# Minibinder variants against a VRR-NUC domain-containing protein

The target was a VRR-NUC domain-containing protein from Bacteroidales.

Target sequence: MRKKQTTPQSESQIQHSCLTWFRHQYPFLSRMLFAVPNGGKRDSRTGAQMKYEGVLRGVADLILLVPKKGFASLCIEMKTPMGKQREEQIEWQREAEKYRNKYVICRSLQDFMNEVNSYLR

Starting binder sequence: NELKKAKKEAKKLLKENKKKLFKIFKKNGFNKKAIDSIFATLESEESEKLMKRLHEILVDLFVDKDEPLTDEEIAQYVIEILEIVDEARAAQQ

This is the structural model for those sequences.
């Protein structure tokens, strides 16, 4: 048997699962959910090049650009179960919420499905 | 050979457990239209390698009974099935 056993998923693996689920559940919206290159940690570009191109550290990992529930968009930060927001992510969350975007942290595919389904309902 | 045997067993398990698998997809947030589309792809797939992967998943879901699967484990199997569907559809282009 090849039961997936006890190996924790990375943020990248969780994000992939979420995108796979979304494309099958909401195919008409597939172009409205996208990853944001938010630089620094896992981006191999230099900091200077990223600033030149307008890359902003701390931006959510995924944006669903569909207005709903009085919000302009749903901003989704992907974390492992033990992952913590960095200061730049907390600051960006505050700004996003100030301008009427919904910001959520998802630590699993289940978190993601719940938040997206609730938002789009 | 083993690939042909696995393909035949996968088609058998898929047919036998279609209602259960449908309920699993419903519980994981898919509507009927999405589920029907997923089944259409799986039922028409002829790749022995893809069907072997599906067979392993179906055994884990419906045959292996040692421990109840958690909702999170079932959701991961759902994602693996969707990846098979994606690969099957890509090969048809």
């Amino acid at each position: 048997m090849r039961k997936k056993q006890t190996t924790p998923q990375s943020e990248s693996q969780i994000q992939h699962s979420c995108l796979t689920w979304f494309r099958h559940q909401y195919p008409f919206l597939s172009r409205m959910l996208f990853a944001v290159p938010n630089g620094g940690k896992r981006d191999s570009r230099t900091g200077a090049q990223m600033k030149y191109e307008g890359v902003l550290r701390g931006v959510a990992d995924l944006i669903l650009l569909v207005p709903k529930k009085g919000f302009a968009s749903l901003c989704i930060e992907m974390k492992t179960p033990m992952g913590k927001q960095r200061e730049e992510q907390i600051e960006w969350q505050r700004e996003a919420e100030k301008y009427r975007n919904k910001y959520v942290i998802c630590r699993s595919l289940q978190d993601f499905m719940n938040e997206v389904n609730s938002y789009l309902r | 050979n083993e690939l042909k045997k696995a393909k035949k067993e996968a088609k058998k398990l898929l047919k036998e457990n279609k209602k259960k698998l449908f309920k699993i997809f419903k519980k994981n947030g898919f509507n009927k239209k999405a589920i029907d589309s997923i089944f259409a792809t799986l039922e028409s797939e002829e790749s022995e390698k893809l069907m072997k992967r599906l067979h392993e998943i179906l055994v884990d879901l419906f045959v292996d009974k040692d421990e109840p699967l958690t909702d999170e484990e079932i959701a991961q199997y759902v994602i693996e099935i969707l990846e098979i569907v994606d690969e099957a559809r890509a090969a048809q282009q």

All structures and binding outcomes here were computed with a model, and none was measured.

## 1. L82→R

The edit L82→R, in binder helix 4, ranked far worse than the starting design, which remained the parent. Leucine had rested against target T20 and H24, whereas the arginine variant could not be placed on the target with confidence. A long, charged side chain probably suited this close nonpolar contact poorly.

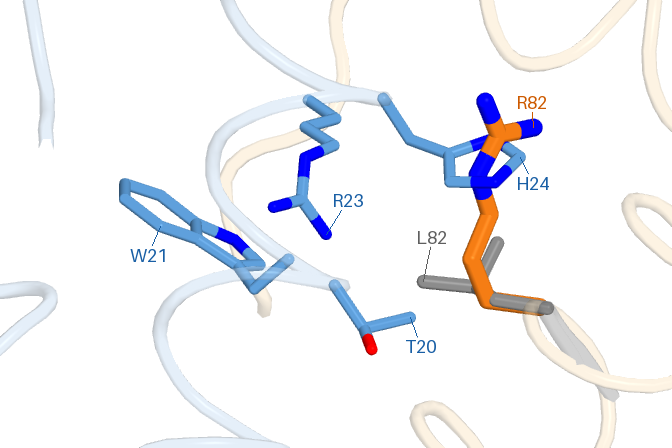
L82→R laid onto the parent's pose, with the old side chain in gray, the new one in orange and target T20, W21, R23 and H24 in blue. Dashes in these pictures mark polar contacts in a single prediction; some don't hold up in repeat predictions, and the text doesn't count them.

## 2. L82→Y

With L82→Y at the same position, predicted affinity was far lower, and the edit was dropped. The model again found no reliable binding arrangement. Tyrosine is largely hydrophobic, so its bulk, flat ring or hydroxyl may have been the obstacle where leucine had fitted against target T20 and H24.

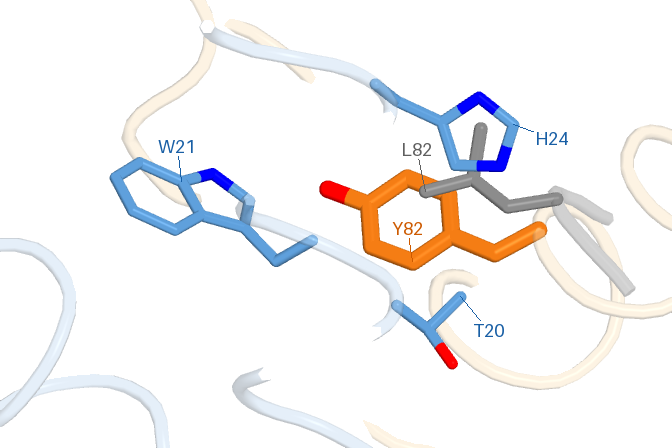
L82→Y beside target T20, W21 and H24.

## 3. Q76→L

Q76→L, earlier in helix 4, left the ranking about the same and was not kept. Glutamine had formed a hydrogen bond with target Q9, while leucine lay against target Q5 and Q9. Either the nonpolar contacts made up for the bond, or neither mattered much.

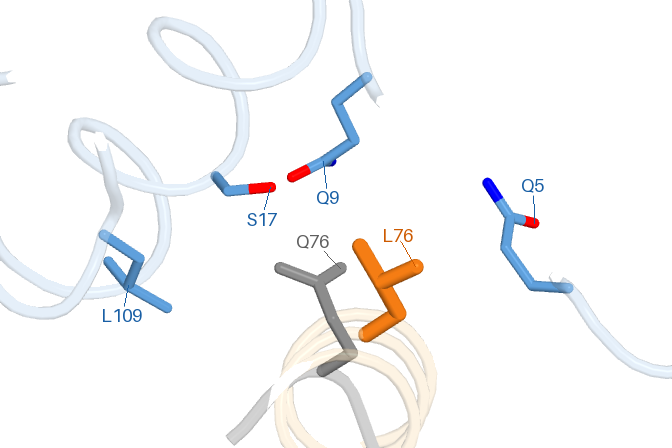
Q76→L with target Q5, Q9, S17 and L109.

## 4. V85→Q

The helix 4 variant V85→Q was predicted to bind worse, so valine stayed. It had been in contact with target H24, and with glutamine the binder's placement became uncertain. A compact nonpolar group probably suited the histidine ring better than a longer, flexible amide did.

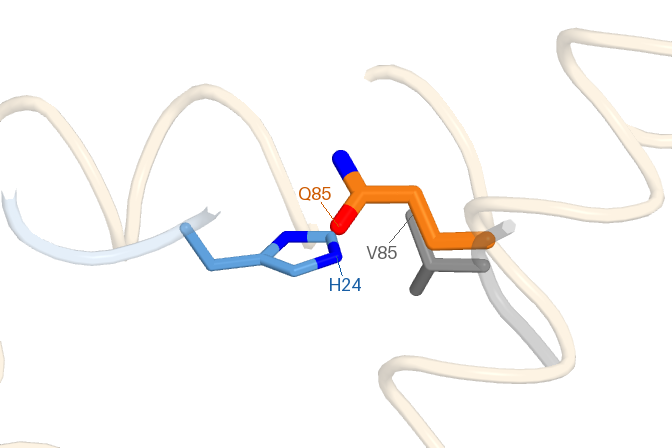
V85→Q next to target H24.

## 5. L82→Q

L82→Q made the design far less likely to bind, by the model, and was discarded. No dependable complex was predicted once leucine's contact with target T20 and H24 was removed. Charged, aromatic and neutral polar replacements had now all fared badly, suggesting that the site needed both leucine's shape and its nonpolar character.

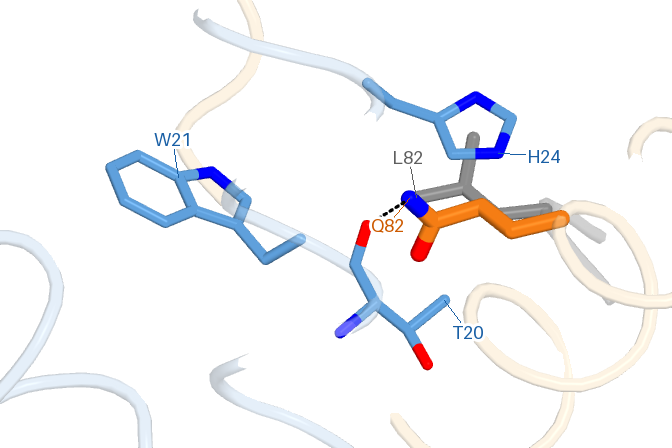
L82→Q alongside target T20, W21 and H24.

## 6. Q76→H

After Q76→H, predicted affinity was essentially unchanged. Histidine still touched target Q9 but lacked glutamine's hydrogen bond to it, and elsewhere binder E67 gained a salt bridge with target K4. The new charge pair brought no net benefit, and the parent was retained.

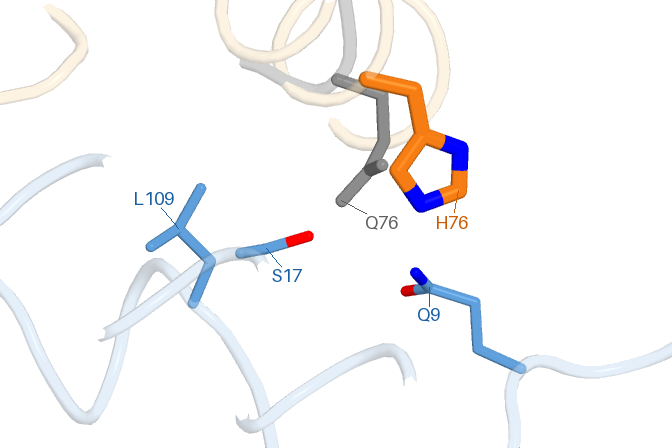
Q76→H with target Q9, S17 and L109.

## 7. I38→Q

I38→Q, in binder helix 2, ranked level with the parent and was not carried forward. Isoleucine and glutamine each only grazed target H24. With so little contact, the switch from nonpolar to polar probably had little to disturb at the interface.

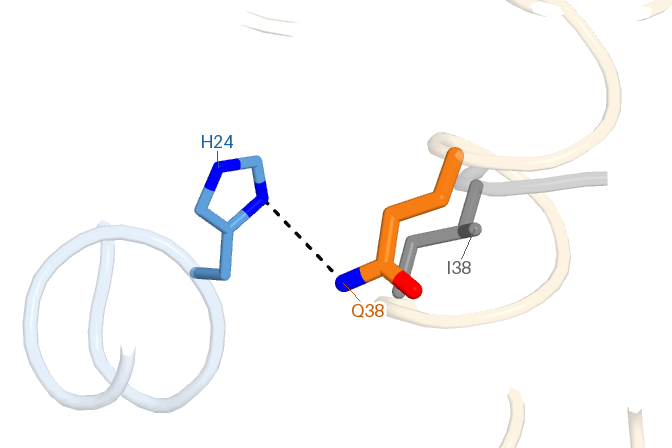
I38→Q near target H24.

## 8. E83→G

The helix 4 variant E83→G was predicted to bind about as well as the parent, which stayed in place. Glutamate's hydrogen bond to target H16 disappeared and glycine made no lasting contact, while binder D66 came to lie against target M1. The H16 bond appeared dispensable, although the new contact could have offset its loss.

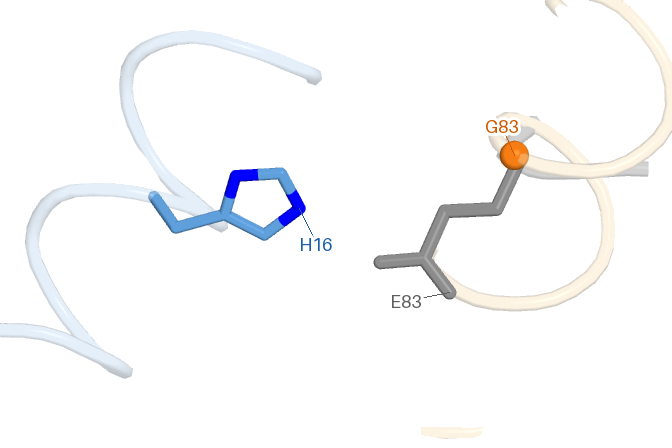
E83→G beside target H16.

## 9. N31→D

N31→D, in the loop after binder helix 1, ranked far better and became the parent. Asparagine had bonded to target Q25 through the backbone. Aspartate preserved that link and added a side-chain hydrogen bond to the same glutamine. The two residues are similar in size, but a carboxylate is a stronger acceptor for a glutamine amide. This may have contributed, as may an effect of the charge on the loop's position.

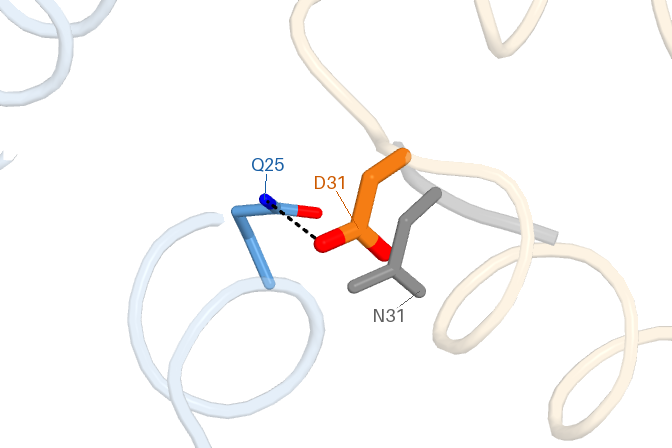
N31→D next to target Q25.

## 10. F30→L

With F30→L in the same loop, predicted affinity was higher, and the edit joined N31→D in the parent. Leucine nestled against target W21, H24 and Q25, just as phenylalanine had. The differences lay on either side: binder G29 gained a backbone hydrogen bond to target W21, and binder D31 now also pressed against target Q25. The smaller side chain may have let the loop sit more snugly.

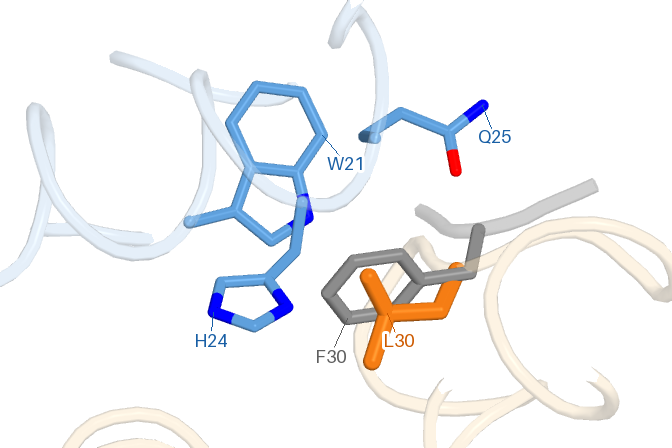
F30→L among target W21, H24 and Q25.

## 11. D31→S

The loop variant D31→S was predicted to bind worse, and aspartate was retained. Serine kept the backbone and side-chain hydrogen bonds to target Q25 but lost the packing against it, and binder G29 lost its backbone bond to target W21. Hydrogen bonding to Q25 therefore seemed insufficient to explain aspartate's advantage. Its charge and size together may have mattered, since asparagine offered only the size and serine neither.

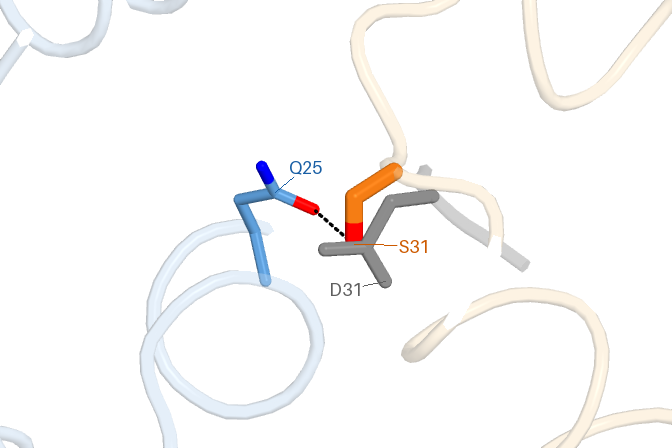
D31→S beside target Q25.

## 12. A34→V

A34→V, in helix 2, made no clear difference to the ranking and was left out. Alanine had only brushed target H24 and Q25, whereas valine sat against Q25. Binder N28 gained contact with target M113, and the backbone of binder G29 bonded to target Q25 and N117 instead of W21. Binder L30 also lost contact with target H24, so gains and losses may have cancelled.

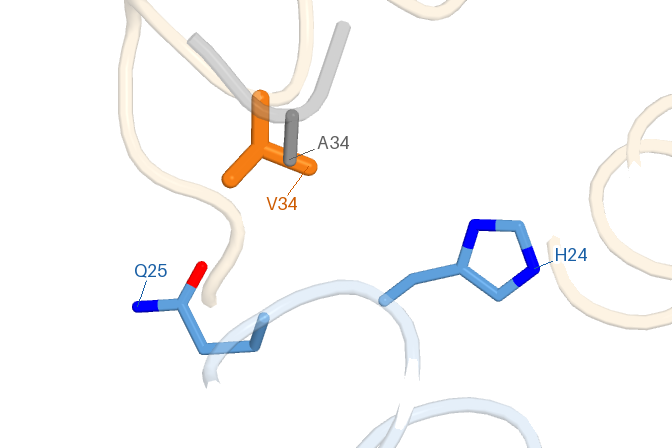
A34→V with target H24 and Q25.

## 13. Q76→M

With Q76→M, the design was about as likely to bind, by the model, and the parent stood. In this parent, glutamine only skimmed target Q9, and methionine found no persistent partner. There was apparently little to lose at this part of helix 4.

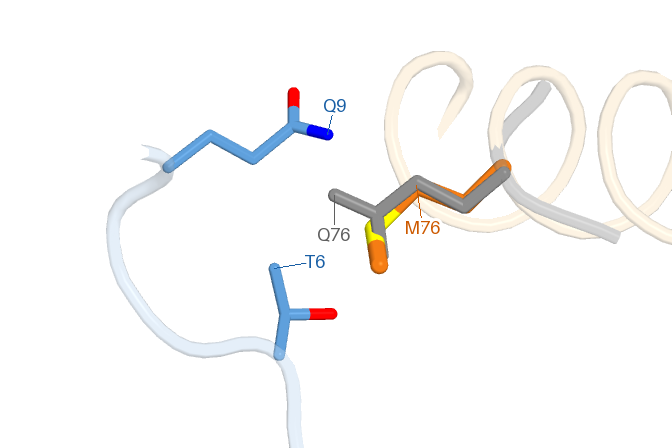
Q76→M near target T6 and Q9.

## 14. L69→A

L69→A, in the loop before helix 4, left predicted affinity much as it was and was not adopted. Neither side chain engaged the target consistently. A salt bridge appeared between binder D60 and target R2, but as in step 6, a charge pair near the target's N-terminus came with no evident advantage.

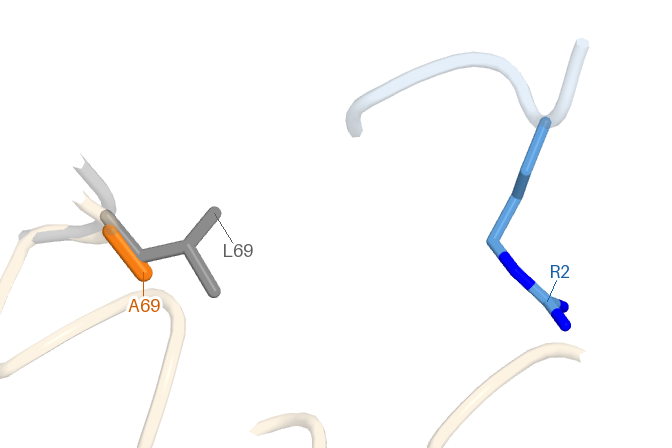
L69→A shown with target R2.

## 15. G29→Q

The variant G29→Q, in the loop after helix 1, was predicted to bind better and became the parent. Glycine had offered only a backbone hydrogen bond to target W21. Glutamine kept it, lay along target W21 and M113, and formed hydrogen bonds with target N114 and N117. It probably suited this mixed surface because its methylene groups could cover nonpolar side chains while its amide reached the asparagines.

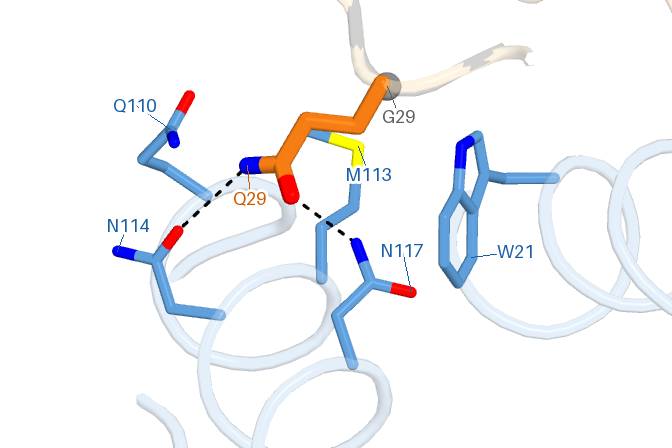
G29→Q among target W21, Q110, M113, N114 and N117.

## 16. E80→Y

E80→Y, in helix 4, ranked about even with the parent and was set aside. Neither glutamate nor tyrosine held a stable contact with the target, which probably explains why trading a charge for an aromatic ring mattered so little.

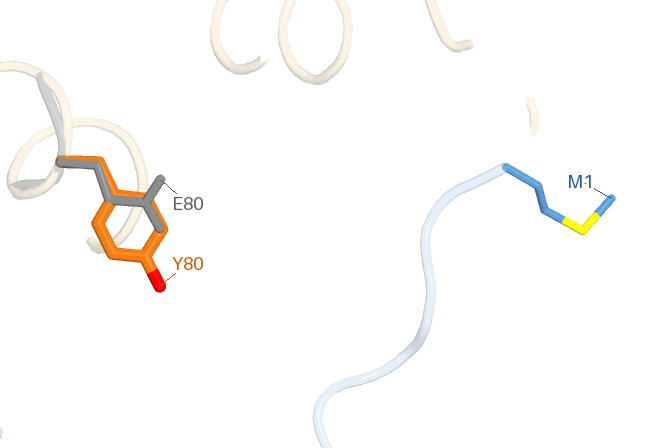
E80→Y shown with target M1.

## 17. D86→E

Predicted affinity held steady with D86→E, further along helix 4, and aspartate stayed. Both acids formed a salt bridge with target R23, and both hydrogen-bonded to target H24 and leaned against it. The site seemed to tolerate an extra methylene as long as the carboxylate reached the same partners.

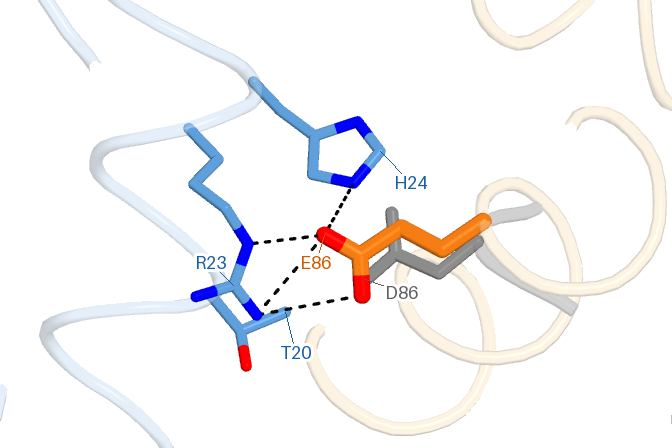
D86→E beside target T20, R23 and H24.

## 18. D64→N

The loop edit D64→N gave a similar ranking to the parent and was not kept. Aspartate had made glancing contact with target R2, and asparagine made equally faint contact with target M1. The negative charge apparently contributed little here.

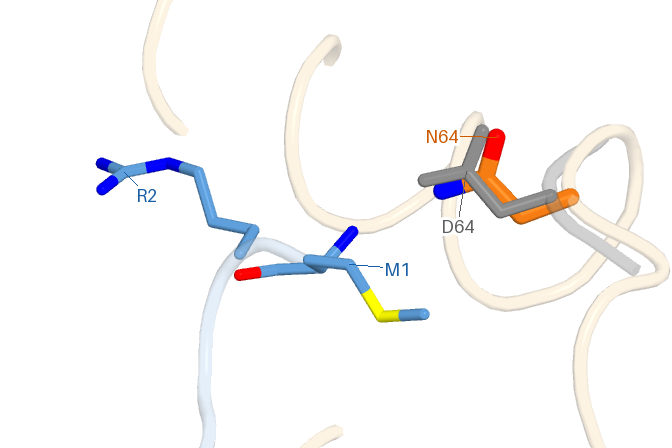
D64→N near target M1 and R2.

## 19. Q76→Y

The Q76→Y variant was predicted to bind about as well as the parent, which was retained. Where glutamine had scarcely reached target Q9, tyrosine spread across target Q5, T7, P8, S17 and L109, and binder Y77 also met target Q5. The contacts did not explain why this broader footprint brought no gain.

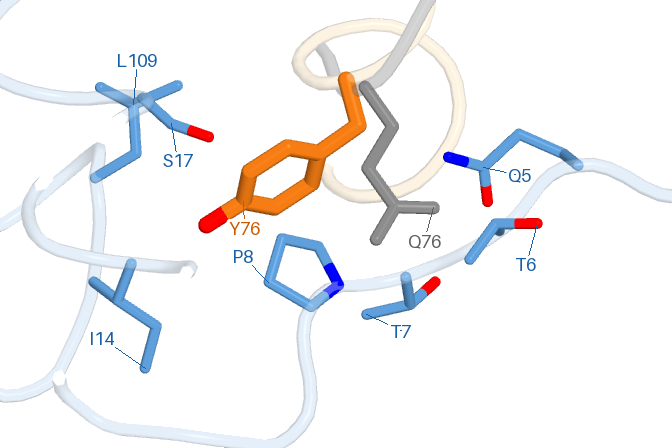
Q76→Y with target Q5, T6, T7, P8, I14, S17 and L109.

## The best-ranked design

The best design was the parent from step 15, carrying G29→Q + F30→L + N31→D. It ranked far better than the starting design, and its interface was predicted with confidence.

Final binder sequence: NELKKAKKEAKKLLKENKKKLFKIFKKNQLDKKAIDSIFATLESEESEKLMKRLHEILVDLFVDKDEPLTDEEIAQYVIEILEIVDEARAAQQ

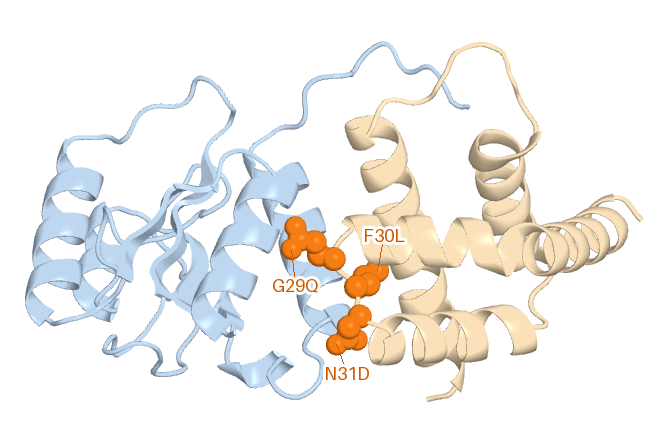
The whole final complex, with the target in pale blue, the binder in pale orange and the side chains from G29→Q + F30→L + N31→D as orange spheres.

## What the target wants from a binder

The predictions favored a binder that held the target helix around T20, W21, H24 and Q25 with both a loop and a helix. All retained edits lay in the loop, next to the backbone bond from binder N28 to target W21. Binder position 29 did better with a glutamine reaching target M113, N114 and N117 than with glycine. Position 30 favored leucine over phenylalanine against target W21, H24 and Q25, and position 31 favored aspartate over asparagine or serine at target Q25.

On binder helix 4, the predictions favored aliphatic side chains: L82 against target T20 and H24, and V85 against H24. Binder I79 lay against target S17, T20 and L109 but was never varied. Either acid served at binder position 86, facing target R23 and H24, though no uncharged residue was tried there.

The edits to avoid, by the model, were arginine, tyrosine or glutamine at binder position 82 and, less severely, glutamine at 85 or serine at 31. The replacements tried at binder positions 34, 38, 64, 69, 76, 80 and 83 made little difference, and extra contacts with the target's N-terminal stretch did not raise predicted affinity.